# A nanobody against the aromatic and acidic face of a DUF7660 domain

The site considered here places aromatic and aliphatic side chains, mostly on helices, among carboxylates and amides. A binder must therefore cover a nonpolar surface while accommodating polar groups that would otherwise bond to water. The target is a DUF7660 domain-containing protein from Nonomuraea glycinis, possibly a single domain of it, and the binder is a 126-residue nanobody. None of these nanobodies has been made or assayed; all structures and binding effects are predictions.

Target sequence: MDLVTDTERIVTREDLANFVAALAAAADSPEVDEWENNNLPRFLDGLSGWLYGMRGYFVNQGLNEPEQPSWKLVGEMLAAATLYE

Starting nanobody: QVQLVESGGGPVEAGGSLRLSCAASGRTSGIFYMAWFRQAPGKEREFLSVLFRIPGSTSIADSVKGRFTMSRDPAKITVYLQMNGLKPEDTAVYYCAARRDPFSDGIPPPDEYDDWGQGTQVTVSS

The two are predicted to dock like this:
């Protein structure tokens, strides 16, 4: 299950594409039942909620919220969208 | 509810090493923080380390930096605490804790964790 939250290795656009493909495979498998947000409306709602509040999560790590998203940040928010309710 | 089960504690000689594990089960999908604390007899719980589930980064307390390292199993919600160079003052009950809400003011203090394990005893002899 937690492989879809392993975003540390995302650096390039291709890394992100591979990560998203893994999310799609997980969504099409029994693994999706372990997601908090396992359908499109809930996933989009989770993504929206994360985008509104994610600054605090960066600050807790000692980081600043970036002005522009990296490929890694896009992967992180997609991973969060599967879990954040 | 989430159940947290610590393991890997026990007696060890000074200078030795132990690796603690914390396995989470139950409704784990919403967990964003997993942390290690310890409590020596007659003292308050002491923060040791925290893992941020996304992206998997960790922060570790200055008091144990260089000796303790936190990590996770990338395939499941299990975190580890590797303890090297153990000293008698490391004797304590070690606890794993989990928190769902990612959006807190700073790293969560003990009263902001939702679930706690029962603890595992580490006893370091001189």
């Amino acid at each position: 299950m937690d492989l879809v939250t392993d975003t540390e290795r995302i650096v390039t656009r291709e890394d992100l594409a591979n990560f998203v493909a893994a999310l799609a495979a997980a969504a099409d498998s029994p693994e999706v039942d372990e997601w908090e947000n396992n359908n499109l409306p809930r996933f989009l709602d989770g993504l929206s909620g994360w985008l509104y509040g994610m600054r605090g999560y960066f600050v807790n790590q000692g980081l600043n919220e970036p002005e522009q998203p990296s490929w890694k940040l896009v992967g992180e928010m997609l991973a969060a969208a599967t879990l954040y309710e | 509810q989430v159940q947290l089960v610590e393991s890997g504690g026990g007696p060890v000689e000074a200078g030795g090493s132990l690796r603690l594990s914390c396995a989470a089960s139950g409704r784990t999908s919403g967990i964003f923080y997993m942390a290690w604390f310890r409590q020596a007899p007659g003292k308050e719980r002491e923060f040791l380390s925290v893992l941020f589930r996304i992206p998997g980064s960790t922060s570790i307390a200055d008091s144990v930096k260089g000796r303790f390292t936190m990590s996770r199993d990338p395939a499941k919600i299990t975190v580890y605490l590797q303890m090297n160079g153990l000293k008698p003052e490391d004797t304590a009950v070690y606890y794993c804790a989990a928190r769902r809400d990612p959006f807190s003011d700073g790293i969560p203090p003990p009263d902001e964790y939702d679930d706690w394990g029962q603890g595992t005893q580490v006893t370091v002899s001189s």

Numbering runs sequentially along each chain and follows no antibody scheme. Mutations always refer to the binder. Initially, binder F32 (CDR1), P102 and F103 (CDR3) gather around target W50, Y57 and Y84, with CDR2 alongside. Binder R27 and R53 form salt bridges with target E36 and D2, respectively.

## CDR3 and CDR2 on the nonpolar surface

With P102S in CDR3, predicted binding falls sharply, and the variant cannot be placed reliably on the target. The original proline rests against target W50, Y57 and Y84. Serine offers these rings less nonpolar surface and loosens the backbone, either of which could account for the loss.

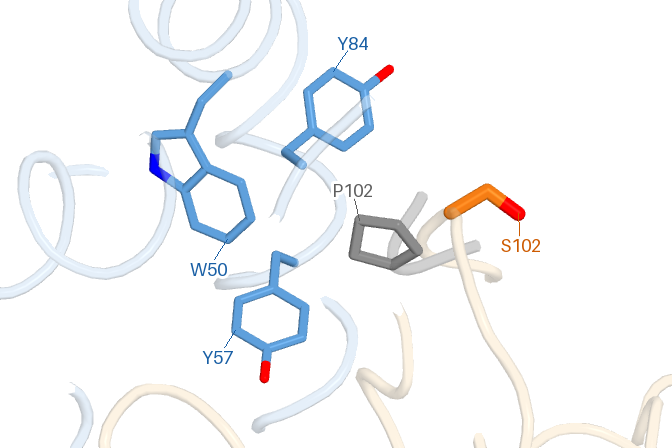
P102S near target W50, Y57 and Y84, with the variant superposed on the earlier pose, the old side chain gray, the new one orange and target residues blue. In every panel, a dashed line is a polar contact in that particular model; the text goes by what most predictions agree on, which may be fewer bonds.

When I54Y is introduced into CDR2 of the starting design, modelled binding declines steeply. Isoleucine lies against target T5, E76, A79 and A80, while its backbone hydrogen-bonds to Y57. The tyrosine variant has no dependable pose, perhaps because its long, rigid ring cannot fit where a compact branched chain does.

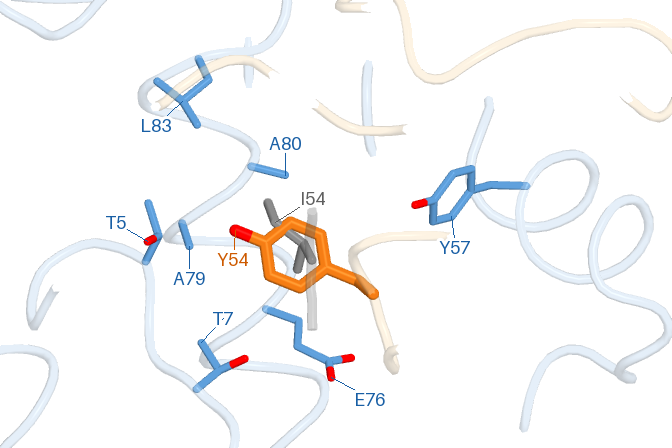
I54Y with target T5, T7, Y57, E76, A79, A80 and L83.

The P55G variant is predicted to bind more avidly than the starting design, and becomes the best design so far. Proline leans on target E76, whereas glycine only grazes E8 and E76. Binder I54 now reaches target W50 and Y57, and framework R72 meets target T5, although binder I77 leaves target D2. A smaller, more flexible residue seems to let CDR2 seat its isoleucine better.

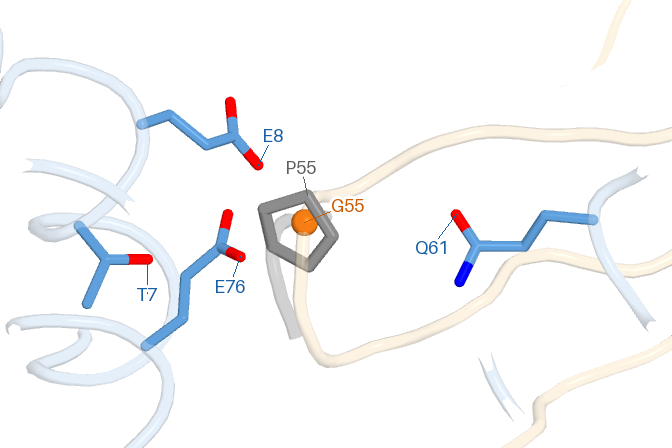
P55G with target T7, E8, Q61 and E76.

In silico, F103S should lower affinity greatly. The CDR3 phenylalanine covers target W50, G53, M54 and Y84, and with serine no credible complex emerges. Target G53 has no side chain, so it probably leaves a hollow that a ring can fill and a small hydroxyl group cannot.

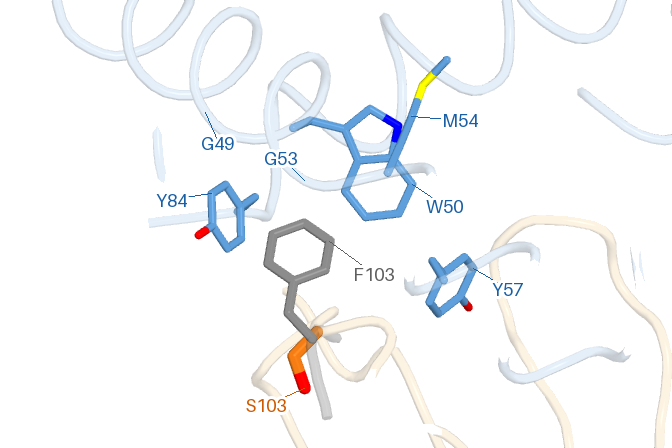
F103S, superposed on the earlier pose, with target G49, W50, G53, M54, Y57 and Y84.

## CDR2 and its polar surroundings

Against the target, the R53W variant is predicted to perform worse than the best design so far. Tryptophan retains the arginine's contact with target V4 and its backbone hydrogen bond to Y57, but cannot form the salt bridge with D2. That charge pair is the likeliest source of the difference.

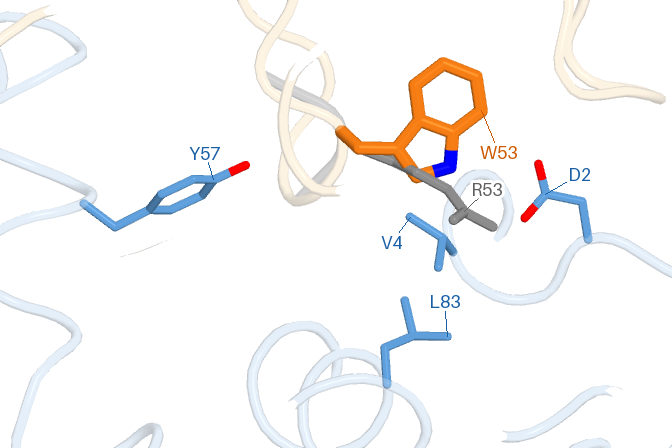
R53W with target D2, V4, Y57 and L83.

With G55Y, computed binding drops a long way. The glycine sits just within reach of target E8 and E76, and the tyrosine variant has no trustworthy pose. A bulky ring here plausibly crowds the target or distorts the loop that carries binder I54.

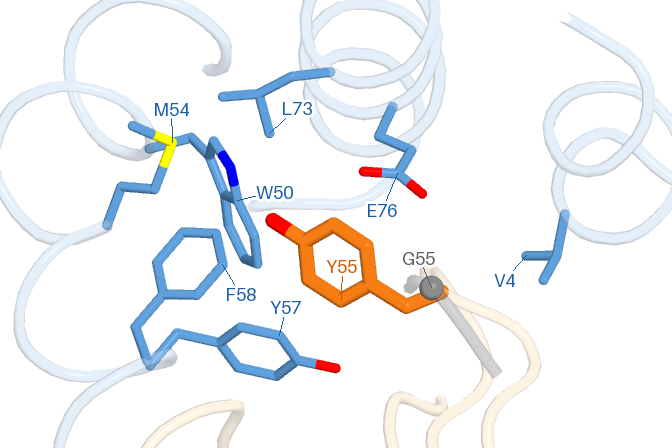
G55Y with target V4, W50, M54, Y57, F58, L73 and E76.

When S57Y is introduced, predicted binding holds steady, and the mutation is not retained. Serine hydrogen-bonds to target Q61, while tyrosine lies against that residue and bonds to its backbone. This position evidently has room for a ring, but the exchange brings no clear advantage.

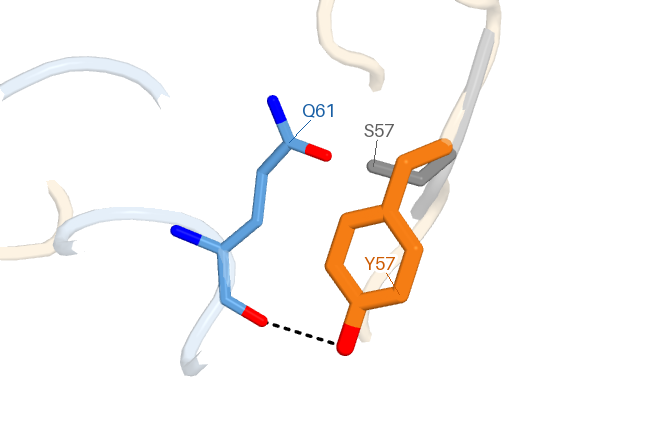
S57Y with target Q61.

The S57R variant is expected to bind more avidly than the best design so far, and takes its place. Arginine gives up the hydrogen bond to target Q61 and extends to L63. Binder I54 gains target A79, and at target N60 a contact from binder I107 replaces a backbone hydrogen bond from G106. The benefit may lie in these wider adjustments as much as in the arginine itself.

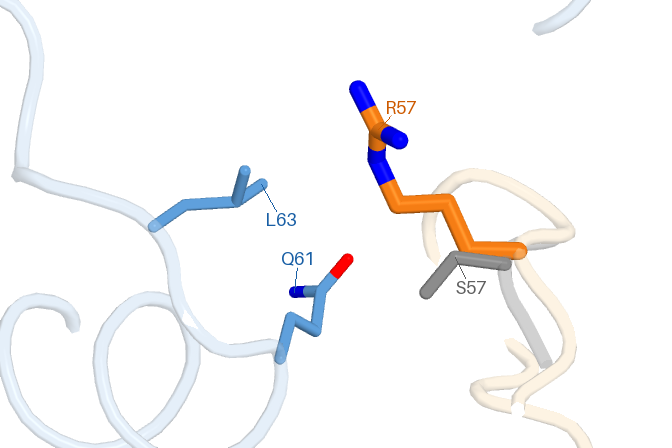
S57R with target Q61 and L63.

## CDR1 and the flanks of the site

In silico, F32W in CDR1 should reduce affinity severely. Tryptophan keeps the phenylalanine's contacts with target W50, L83 and Y84 and adds Y57 and A80. However, binder I54 loses target W50 and binder I107 loses target N60, while new hydrogen bonds form to target Q61 and N60. The larger ring may displace its neighbours, so touching more of the target need not mean fitting it better.

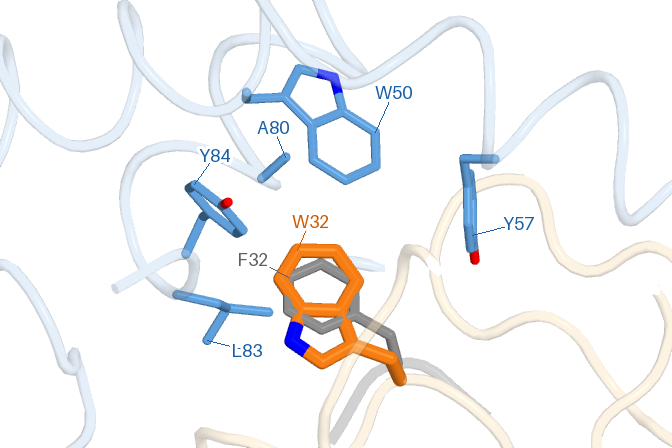
F32W with target W50, Y57, A80, L83 and Y84.

The R53T variant is expected to perform worse than the best design so far. Threonine preserves the backbone hydrogen bond to target Y57 but forfeits the salt bridge with D2, and contacts shift around Y57 and N60. Since a large and a small uncharged replacement both fall short, the positive charge is probably what matters.

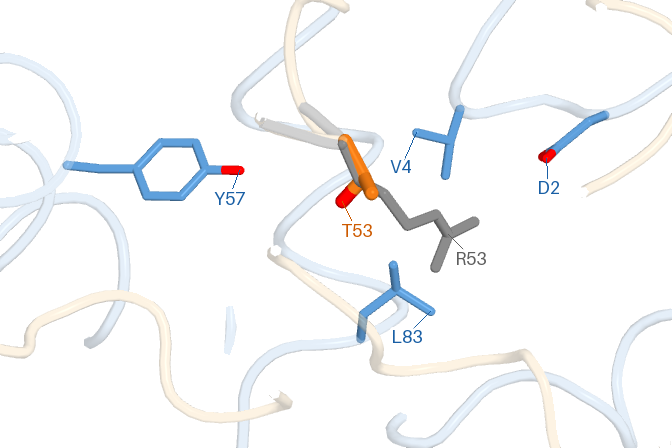
R53T with target D2, V4, Y57 and L83.

With R27Y + G56M, predicted binding goes down. In CDR1, tyrosine reduces the salt bridge with target E36 to a hydrogen bond. In CDR2, methionine replaces a glycine that skims target E8, and meets T5 as binder R72 loses it. Added hydrogen bonds from binder S29 and R57 apparently do not compensate, although the cost cannot be assigned to either mutation.

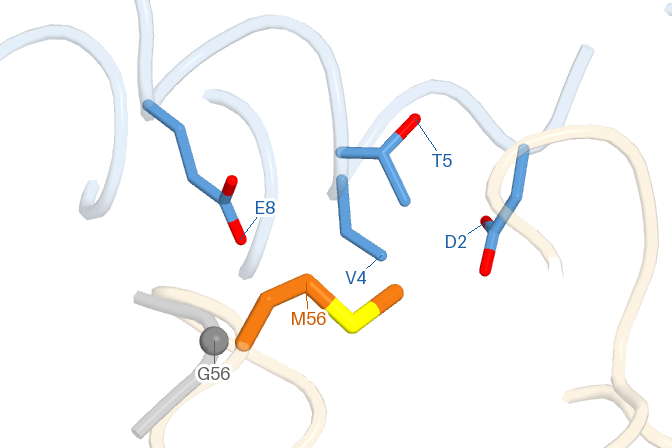
G56M, from the R27Y + G56M variant, with target D2, V4, T5 and E8.

When G106H is introduced into CDR3, modelled binding declines. Glycine makes only glancing contact with target N60, histidine finds no lasting partner, and binder I107 loses its contact with N60. The loop may need a backbone shape that glycine adopts more easily.

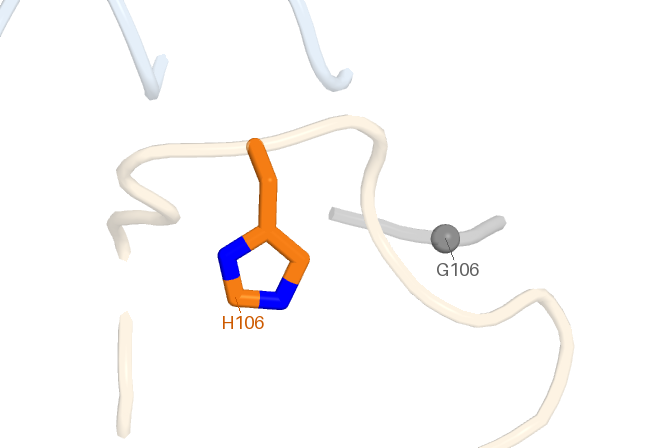
G106H, with the earlier binder superposed on the new pose and no target residue near enough to draw.

The T28G + D105A variant is predicted to bind far more avidly than the best design so far, and both mutations are carried forward. Position 28 in CDR1 has no persistent target contact before or after, and position 105 in CDR3 only brushes target N60 in either form. Binder R27 gains a hydrogen bond to the backbone of target D33, while binder P102 loses target Y57. These contacts do not explain so large an effect. A freer CDR1 or the removal of negative charge near an acidic target could contribute, but neither mutation is examined alone.

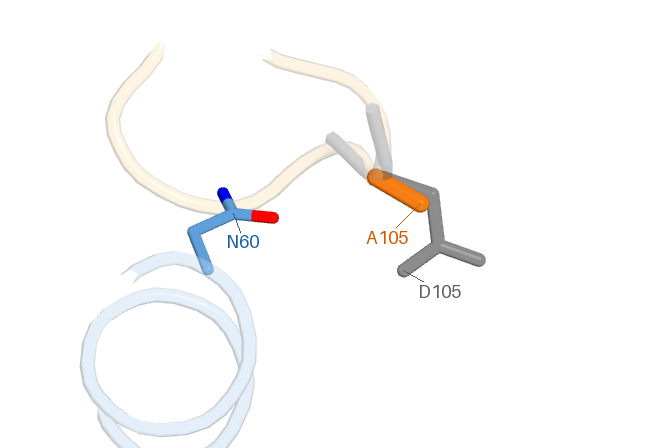
D105A, from the T28G + D105A variant, with target N60.

## The Q61 rim and the aromatic centre

In silico, the reversion R57S should leave affinity essentially unchanged, so arginine stays. Serine trades contact with target Q61 and L63 for a hydrogen bond to Q61, and binder P102 regains target Y57 while losing its backbone bond to N60. The earlier advantage of arginine thus appears to depend on the surrounding sequence.

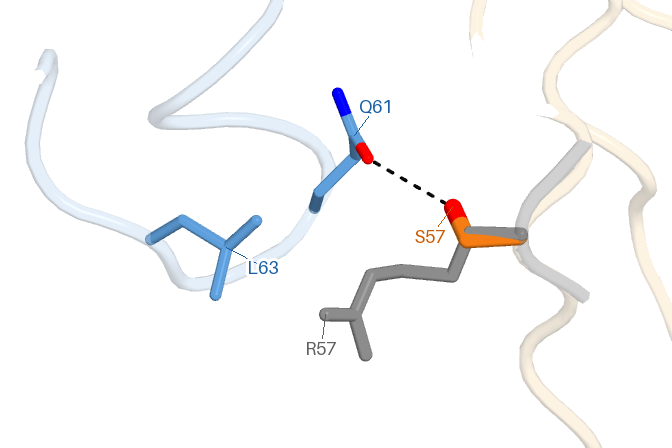
R57S with target Q61 and L63.

Against the target, the P102F variant is predicted to perform much worse than the best design so far. Phenylalanine touches target Y57 and Y84 but loses the proline's contact with W50 and its backbone hydrogen bond to N60. Binder S29 and Y33 also lose hydrogen bonds, while new contacts appear near the target's N-terminus. Taken with the serine variant, this suggests that proline's compact shape and constrained backbone matter more than hydrophobicity alone.

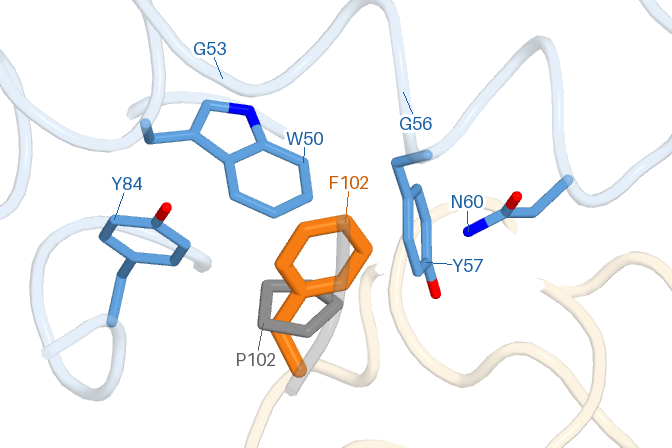
P102F with target W50, G53, G56, Y57, N60 and Y84.

With the reversion G55P, computed binding falls heavily. Proline presses against target T7 and E8, which glycine scarcely reaches. Binder I54 loses its side-chain contacts with target W50 and Y57 and picks up L83, while binder F32 gains target Y57. This partly reverses the effect of P55G and supports the inference that glycine serves by positioning its neighbour.

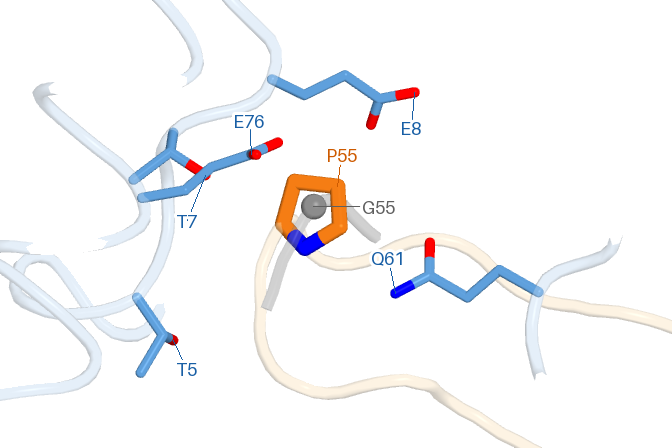
G55P with target T5, T7, E8, Q61 and E76.

When I54V + F103L is introduced, predicted binding declines. Valine keeps most of the isoleucine's partners but misses target W50 and A79. Leucine retains target W50, G53 and Y84 but misses M54 and Y57. Both side chains remain nonpolar yet probably underfill their sites, and their separate contributions are unknown.

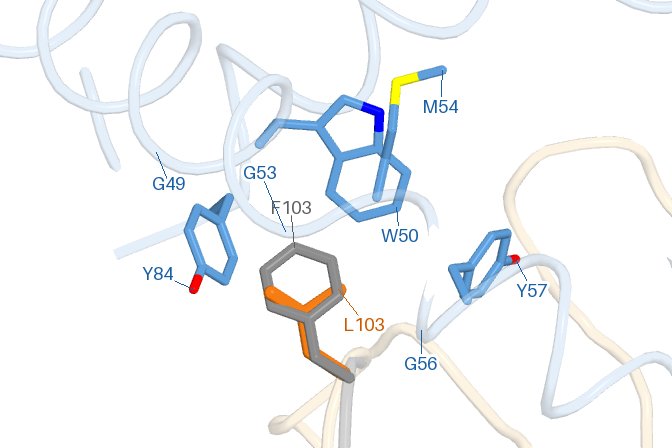
F103L, from the I54V + F103L variant, with target G49, W50, G53, M54, G56, Y57 and Y84.

The A105Y variant is expected to bind about as well as the best design so far, and is not adopted. Alanine lies marginally against target N60, whereas tyrosine reaches V59. Elsewhere, small gains and losses around target Y57, N60 and D33 seem to balance. The position appears to accept uncharged side chains of very different sizes.

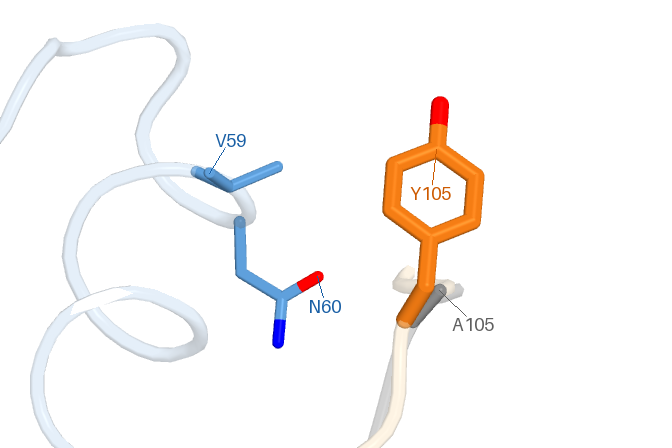
A105Y with target V59 and N60.

## The interface as a whole

The best design overall carries T28G + P55G + S57R + D105A. It is predicted to bind far better than the starting nanobody, and its interface is modelled with confidence.

Final nanobody: QVQLVESGGGPVEAGGSLRLSCAASGRGSGIFYMAWFRQAPGKEREFLSVLFRIGGRTSIADSVKGRFTMSRDPAKITVYLQMNGLKPEDTAVYYCAARRDPFSAGIPPPDEYDDWGQGTQVTVSS

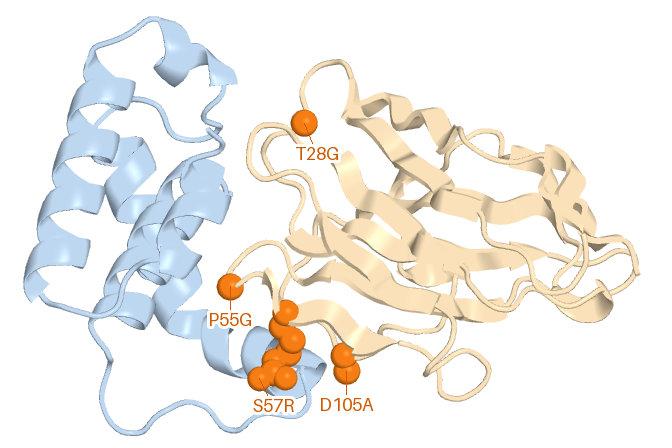
The final complex, with the target pale blue, the binder pale orange and side chains that differ from the start as orange spheres.

The predictions favor a closely fitted nonpolar centre over target W50, Y57 and Y84 and the adjoining A79, A80 and L83. The binder supplies it with phenylalanines at 32 and 103, proline at 102 and isoleucine at 54. Larger side chains at 32, 54 or 102, serine at 102 or 103, and shrinking 54 and 103 together are all best avoided.

Around that centre, they favor a positive charge at binder position 53 to pair with target D2. In the final model, binder R72 also pairs with target E8, R27 and S29 hydrogen-bond to the stretch from target D33 to E36, and Y33 and the CDR3 backbone hydrogen-bond to target N60. Positions 57 and 105 are more permissive, accepting serine, tyrosine or arginine at the former and alanine or tyrosine at the latter.

Finally, the predictions favor glycine at binder positions 55 and 106, and the pairing of glycine at 28 with an uncharged residue at 105. These residues make little or no contact with the target and probably act through loop shape or charge. Proline or tyrosine at 55 and histidine at 106 should be avoided, as should added bulk that disturbs the fit of the central side chains.